Side-chain changes in a minibinder against a PqqD family peptide modification chaperone

Target, a PqqD family chaperone from Actinomycetes: MRLRDGVHAILTDTAGALLDERSGRWTHLSGTAAVALRLLLSTEERRQAIEEFAGRFAVPREQAEQDLLAVERGLTDRGLLAAPRRRGRRWWR

Starting binder, 93 residues: HEPTNREILEALRERIEEAEANGELIDEEGTIPIKIPEGASSERIKEFLNKYAEHFLDFFSALIEAKDSDEEIPEKVIQDFLNKLDELIEEEN

The predicted pose of the binder on its target:
Amino acid sequence: MRLRDGVHAILTDTAGALLDERSGRWTHLSGTAAVALRLLLSTEERRQAIEEFAGRFAVPREQAEQDLLAVERGLTDRGLLAAPRRRGRRWWR
Amino acid sequence: HEPTNREILEALRERIEEAEANGELIDEEGTIPIKIPEGASSERIKEFLNKYAEHFLDFFSALIEAKDSDEEIPEKVIQDFLNKLDELIEEEN
């Protein structure tokens, strides 16, 4: 998972924001969502990100998976993520 | 001409006042419509964020907290942030 080019992330342990330079608008992230996003961006395997998130917030793995999916869906709906590479279509910038 | 840090701060201050007057500081999805001025390069934006993003995150967190509690945003929170922006604007040169 990657952010779209021109999206700037400011992520702390307690809050985050994404600034989309195309629109100039900000999306605020709770501290939980900011940690989730950091894990999704930095971890190659989804299972590892889920386990680390679950351990950090002391929630069941299933809840952690749903929380990470919710963040990913929210960013997708806002157009903040890079296009998927695996579609077999030519996505150019 | 590319906006300076001072010009970005001034524009954001004005846009916060306008959004407050219109009751539009934050939408239902947590997006904050207070736009960065047009013409800022990615490099300018990154420099601006490295220096000032922490102040904006604190303000955004307060906005989200009020929204999540189904409360009006306290006027003092907004005025304190506008005063902080005035201080930062005066320090920019």

The site lay mainly on the target's strands, where Ile10, Ala17, Leu19 and Trp26 formed a nonpolar patch bordered by His8, Glu21, Arg25 and His28, with Arg78 on a nearby helix. A short binder strand, including Ile32 and Ile34, hydrogen-bonded to target Trp26, while the binder's second helix covered the patch. All structures and binding effects were predicted by computation, and none was measured. Each round changed the current lead, the best binder up to that point.

In round 1, with isoleucine 34 changed to arginine, predicted affinity fell. The backbone of this binder strand residue had hydrogen-bonded to target Trp26, but the variant could not be placed reliably on the target. A long, charged side chain may have been a poor neighbour for the nonpolar patch. The starting design remained the current lead.

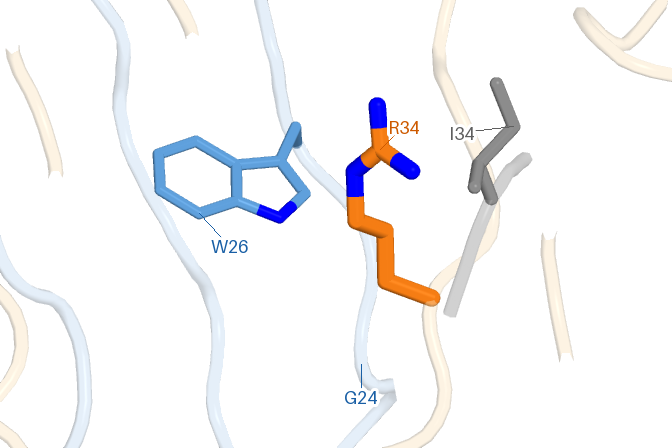
Isoleucine 34 (old side chain, gray) to arginine (new side chain, orange), with target Gly24 and Trp26 in blue. Each close-up shows one of several predicted models, with close polar atoms joined by dashes; the discussion ignores those that don't recur across predictions.

Round 2 changed proline 33 to asparagine and isoleucine 34 to glycine, and the target was predicted to be held about equally tightly. Binder Asn33 hydrogen-bonded to target Arg25, which proline had only grazed. Binder Gly34 kept the bond to target Trp26 and paired with the backbone of target Gly24, suggesting that this position worked largely through its main chain. Neither change was kept.

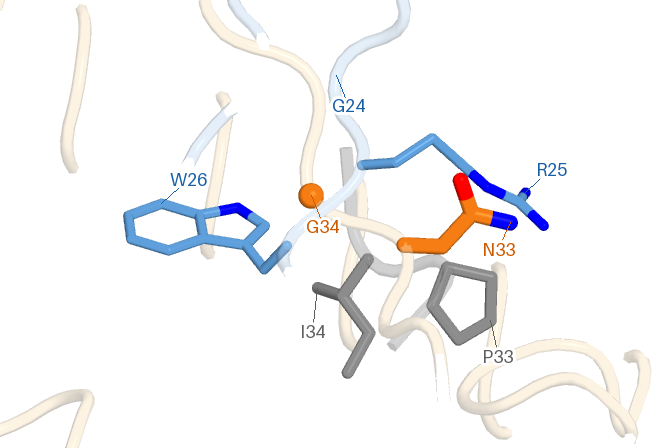
Proline 33 to asparagine and isoleucine 34 to glycine, with target Gly24, Arg25 and Trp26.

In round 3, the computed effect on binding of isoleucine 36 to glutamate, leucine 57 to isoleucine, phenylalanine 60 to histidine and isoleucine 64 to alanine was a large reduction. The original side chains had covered target Leu19, Ile10, Trp26 and His28, among others, and no dependable binding arrangement emerged without them. Lost nonpolar contact was a plausible cause, although no single change could be blamed.

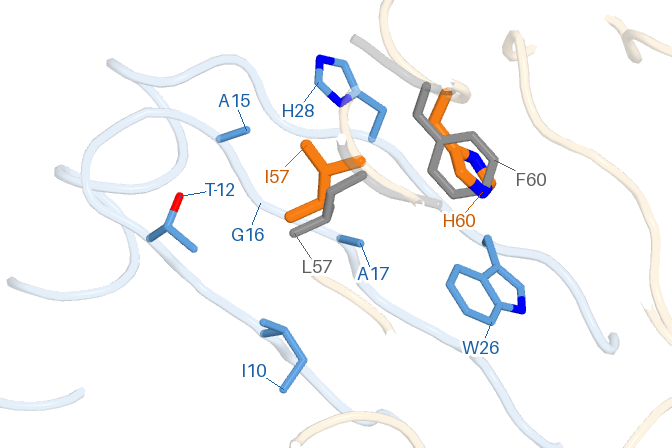
Leucine 57 to isoleucine and phenylalanine 60 to histidine, with target Ile10, Ala17, Trp26 and His28.

In round 4, the expected effect on affinity of leucine 49 to glutamine and leucine 57 to isoleucine was strongly detrimental. From the binder's second helix, Leu49 had rested against target His8, Ile10, Leu19 and Trp26, and Leu57 against target Ile10, Gly16 and Ala17. The variant's position on the target was uncertain. Added polarity, altered branching or both could have been responsible.

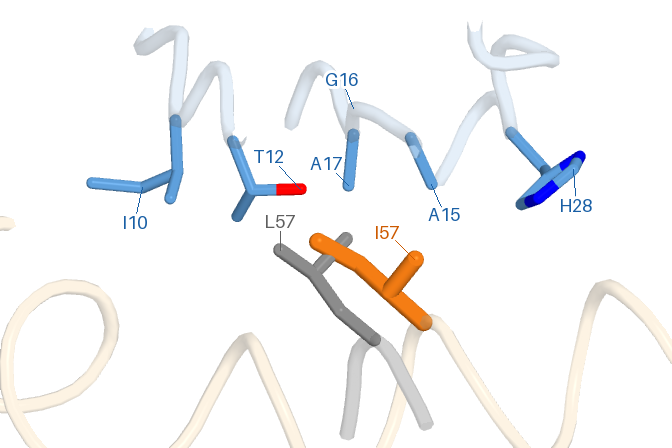
Leucine 57 to isoleucine, with target Ile10, Gly16 and Ala17.

In round 5, lysine 35 to arginine and isoleucine 64 to leucine gave a binder predicted to be on par with the current lead. In a binder loop, Arg35 kept lysine's contact with target Gly24, reached target Arg25 and hydrogen-bonded to the backbone of target Ser23. Binder Leu64 met target His28 as isoleucine had. The added contacts brought no evident benefit, and the changes were dropped.

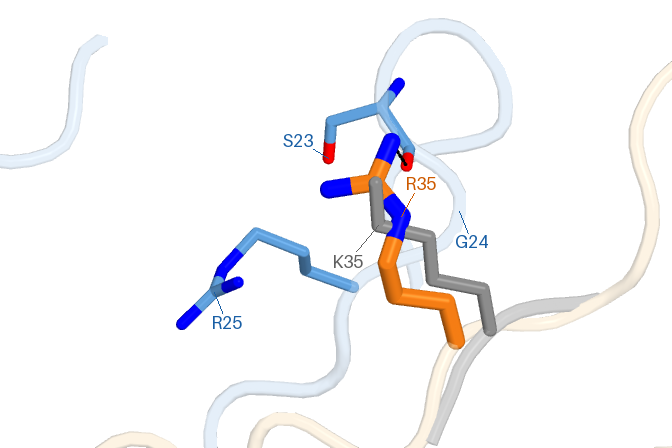
Lysine 35 to arginine, with target Ser23, Gly24 and Arg25.

The round 6 mutant carried leucine 49 to glutamine alone, and its modelled binding was greatly diminished. Leucine had sat among target His8, Ile10, Leu19 and Trp26, whereas the glutamine variant found no convincing placement. Burying a polar amide there probably cost hydration without adequate return. This change sufficed to explain round 4, leaving the effect of isoleucine at binder position 57 unresolved.

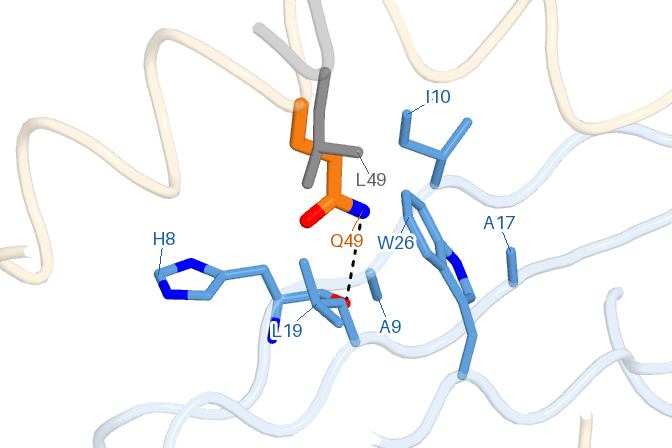
Leucine 49 to glutamine, with target His8, Ile10, Leu19 and Trp26.

In round 7, with serine 61 changed to threonine, predicted affinity rose. Serine, on the binder's second helix, had hydrogen-bonded to target His28. Threonine retained that bond and also nestled against the histidine, so its extra methyl group apparently improved the fit without sacrificing the hydroxyl. This design became the current lead.

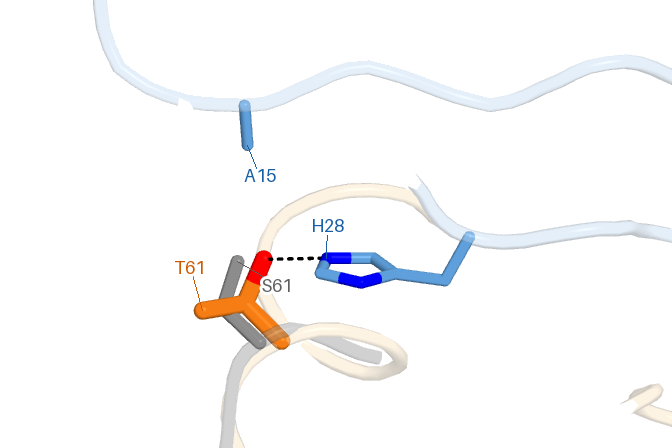
Serine 61 to threonine, with target Ala15 and His28.

Round 8 changed isoleucine 34 to valine, isoleucine 36 to methionine, lysine 46 to histidine and phenylalanine 60 to methionine, and the target was expected to be held about as tightly as before. Binder Met60 reached beyond target Trp26 to Ala17, Thr27 and His28, Val34 added a backbone bond to target Gly24, and Met36 still met target Leu19. Binder His46 largely withdrew from target His8, and target Trp26 exchanged packing with binder Ile32 for Phe56. Gains and losses may have cancelled, and the set was not kept.

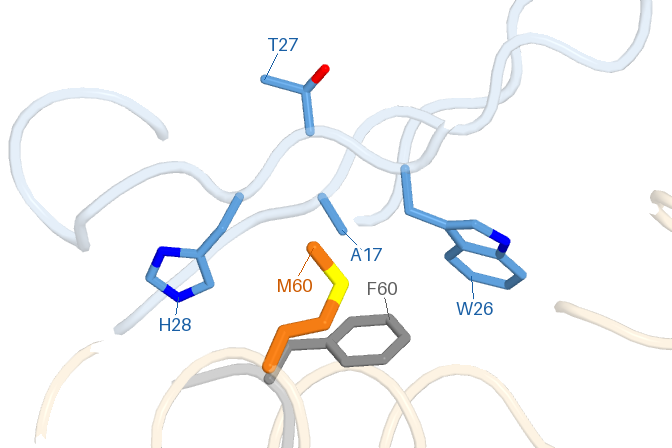
Phenylalanine 60 to methionine, with target Ala17, Trp26, Thr27 and His28.

In round 9, the computed effect on binding of threonine 31 to glutamate, isoleucine 34 to leucine, asparagine 50 to aspartate and isoleucine 64 to valine was an improvement. Where threonine had simply leaned on target Arg25, binder loop residue Glu31 formed salt bridges with target Arg25 and Arg78 and a hydrogen bond to target Thr27. Binder Leu34 added backbone pairing with target Gly24, Val64 stayed against target His28, and position 50 made no lasting contact before or after. Charge pairing was an attractive explanation, but the changes were not separated. All four entered the current lead.

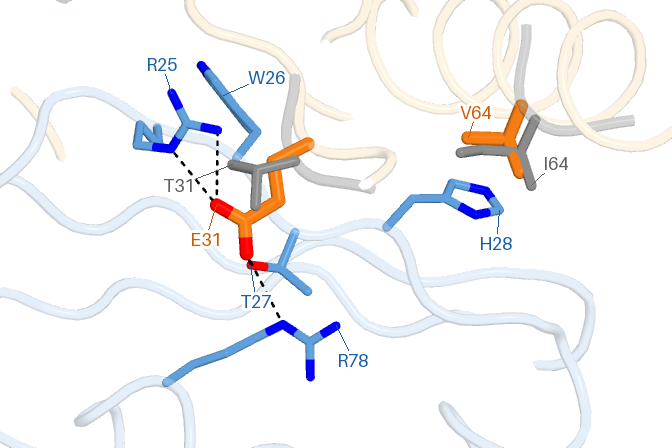
Threonine 31 to glutamate and isoleucine 64 to valine, with target Arg25, Thr27, His28 and Arg78.

In round 10, the expected effect on affinity of alanine 53 to valine and leucine 57 to valine was severely detrimental. Binder Val53 still touched target Ile10, but the shorter Val57 kept only target Ala15, losing Gly16 and Ala17. Reduced reach may have mattered, as may the low helix preference of valine, which branches close to the backbone.

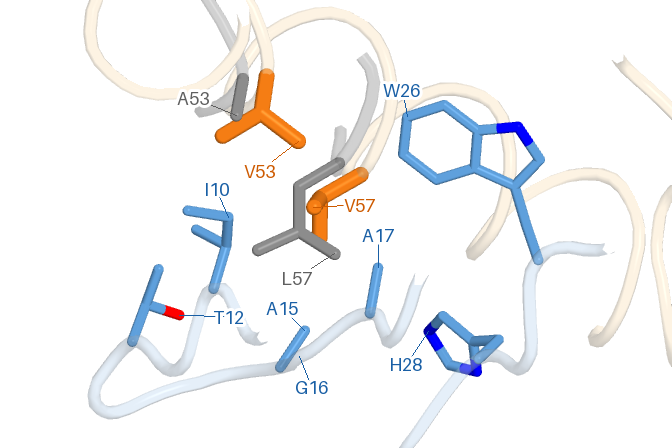
Alanine 53 to valine and leucine 57 to valine, with target Ile10, Ala15, Gly16 and Ala17.

In round 11, glutamate 31 to aspartate, lysine 35 to leucine, leucine 49 to isoleucine and leucine 57 to proline gave a predicted binder far poorer than the current lead. Binder Asp31 lost the salt bridge to target Arg25, Pro57 lost target Ala17, and Leu34 no longer paired with target Gly24. Binder Leu35 and Ile49 kept their predecessors' partners, and some new contacts appeared. Proline, which lacks the amide hydrogen that a helix uses, was a likely but unproven cause.

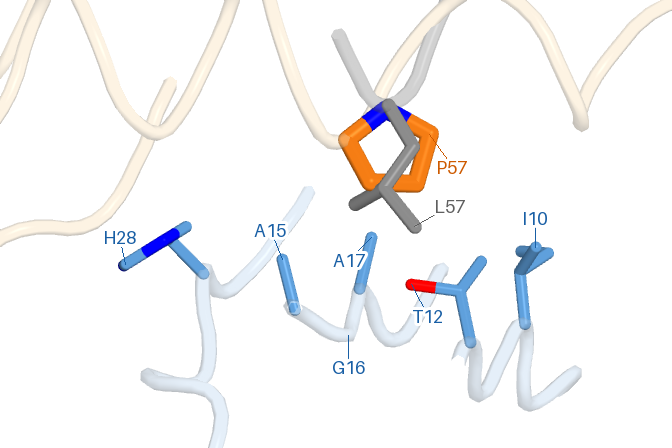
Leucine 57 to proline, with target Ala15, Gly16 and Ala17.

The round 12 mutant carried isoleucine 32 to phenylalanine and alanine 53 to leucine, and its modelled binding was sharply diminished. Both larger side chains pressed against target Trp26 while keeping their positions' earlier contacts. However, binder Leu34 lost its backbone bond to target Gly24, and binder Leu49 shifted from target Ile10 to Leu19. The added bulk may have pushed neighbouring parts of the interface out of place.

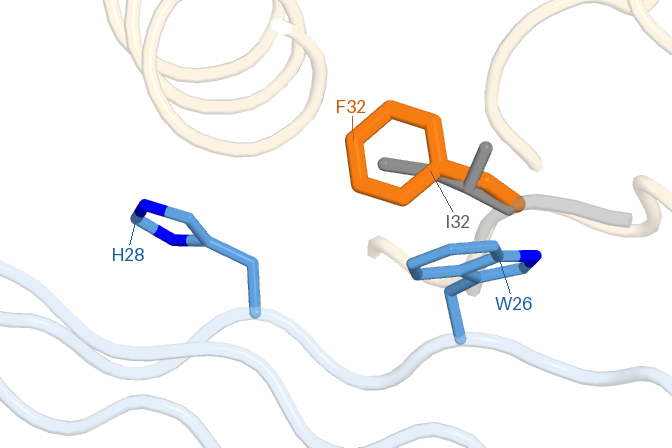
Isoleucine 32 to phenylalanine, with target Trp26 and His28.

In round 13, with glutamate 31 changed to alanine and glutamate 54 to proline, predicted affinity stayed about where it was. Binder Ala31 touched target Arg25 but gave up glutamate's polar bonds, and helix position 54 lost only a glancing contact with target Thr12. Binder Glu29 formed a new salt bridge to target Arg25, perhaps compensating. Glu31 thus appeared dispensable here, a caution against crediting it alone for round 9. The current lead was unchanged.

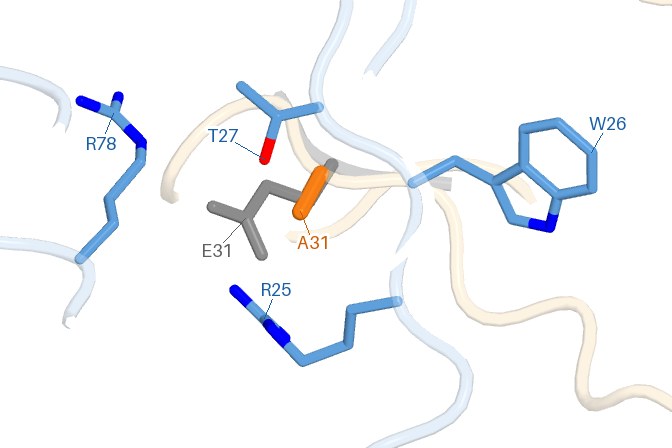
Glutamate 31 to alanine, with target Arg25, Thr27 and Arg78.

Round 14 changed aspartate 27 to arginine, glutamate 31 to histidine, lysine 35 to arginine and isoleucine 45 to valine, and the target was predicted to be held more weakly. The salt bridges from binder Asp27 and Glu31 to target Arg25 disappeared, as did that from Glu31 to target Arg78. Binder Arg35 again bonded to target Ser23, and Val45 kept target His8 and Glu21. Making an acidic loop more positive beside the target's arginines plausibly caused the decline.

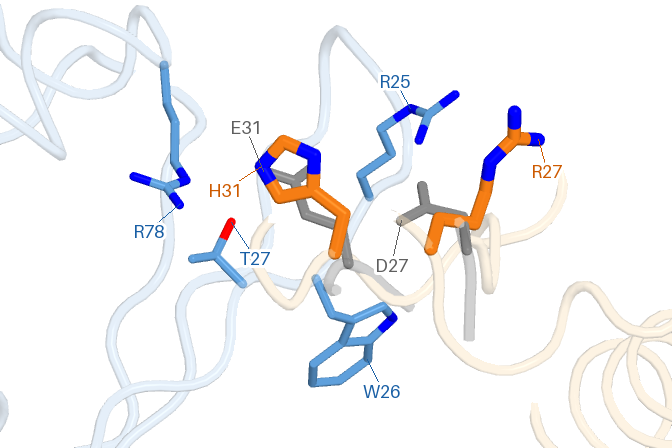
Aspartate 27 to arginine and glutamate 31 to histidine, with target Arg25, Thr27 and Arg78.

In round 15, the computed effect on binding of aspartate 27 to leucine and serine 41 to phenylalanine was a large reduction. Binder Leu27 could not replace the salt bridge to target Arg25, and binder Glu31 lost its bond to target Thr27, although binder Gly30 gained backbone pairing with target His28. Binder Phe41, at a loop position previously out of contact, only brushed target Glu21. The lost charge may have contributed, but the contacts did not fully explain the size of the drop.

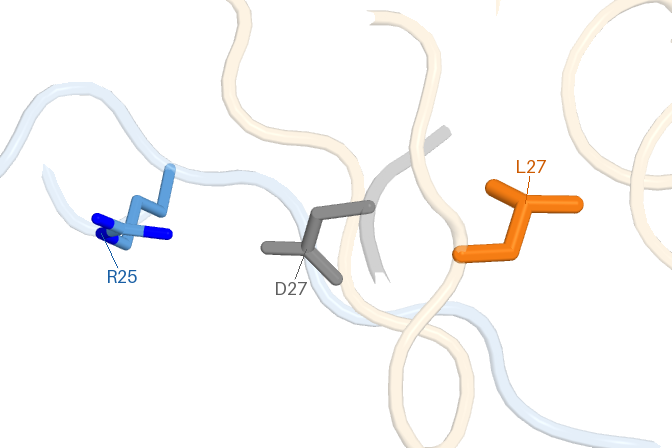
Aspartate 27 to leucine, with target Arg25.

In round 16, the expected effect on affinity of proline 33 to alanine and phenylalanine 60 to glutamine was beneficial. Phenylalanine had lain against target Trp26; binder Gln60 did so too, but also hydrogen-bonded to its backbone and reached target His28. Binder Ala33, like proline, hardly met the target. Nearby, binder Ile32 and Leu34 settled against target Trp26 and Lys35 bonded to the backbone of target Arg22, while binder Leu49 lost target Ile10. Both changes entered the current lead.

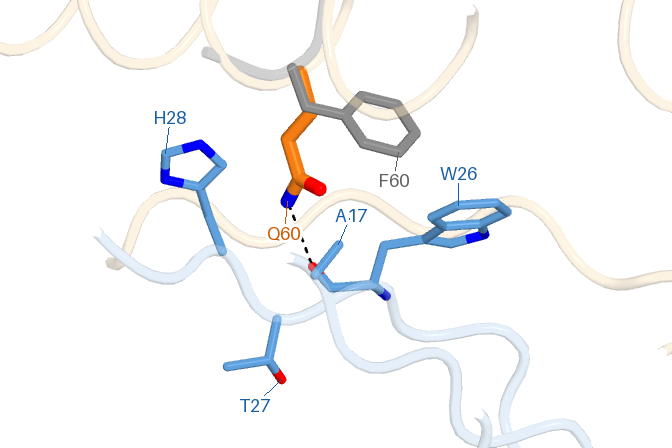
Phenylalanine 60 to glutamine, with target Ala17, Trp26, Thr27 and His28.

In round 17, glutamine 60 to phenylalanine gave a binder predicted to be poorer than the current lead. The bond to the target Trp26 backbone and the contact with target His28 vanished, and binder Ile32, Lys35 and Leu49 also lost contacts. Because binder Ala33 remained, this reversal isolated a contribution from Gln60, probably because its amide could satisfy a backbone group that a phenyl ring could not. Glutamine was retained.

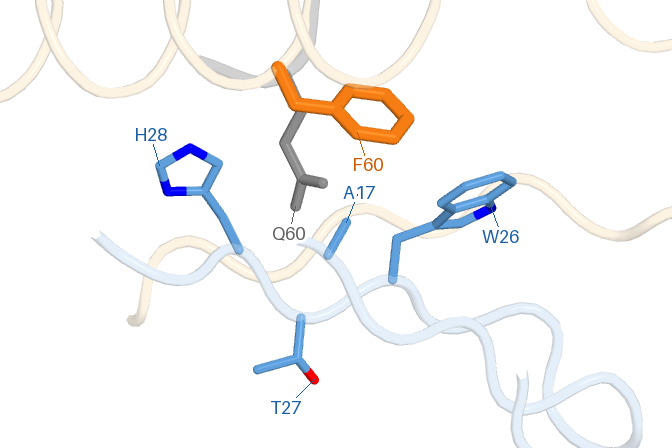
Glutamine 60 to phenylalanine, with target Ala17, Trp26, Thr27 and His28.

The best design came from round 16 and was predicted to bind far better than the starting binder, with a confidently modelled interface. It had acquired Glu31, Ala33, Leu34, Asp50, Gln60, Thr61 and Val64.

Final binder: HEPTNREILEALRERIEEAEANGELIDEEGEIALKIPEGASSERIKEFLDKYAEHFLDFQTALVEAKDSDEEIPEKVIQDFLNKLDELIEEEN

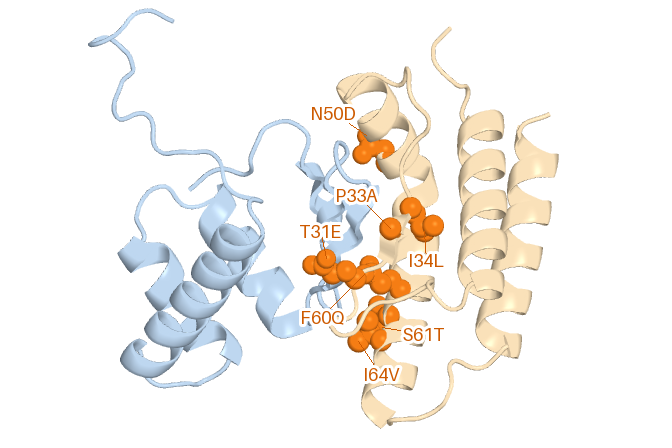
The final complex, with the target in pale blue, the binder in pale orange and side chains that differ from the start as orange spheres.

Overall, the predictions favored a binder that paired its backbone at positions 32 and 34 with target Trp26 and Gly24 and laid a helix across the nonpolar patch. That helix did best with leucine at 49, small alanine at 53 and leucine at 57, supported by aliphatic side chains at 45, 64 and loop position 36. Near the target's Trp26 backbone and His28, the predictions preferred side chains that both packed and hydrogen-bonded, namely binder Gln60 and Thr61. They also favored an acidic binder loop facing target Arg25 and Arg78, with Asp27 and, less strictly, Glu31.

The clearest things to avoid, each predicted to weaken binding on its own, were glutamine at binder position 49, arginine at 34 and a return to phenylalanine at 60. On the weaker evidence of combined changes, the predictions also disfavored extra bulk at 32 and 53, replacement of Leu57 and removal of the negative charge at 27.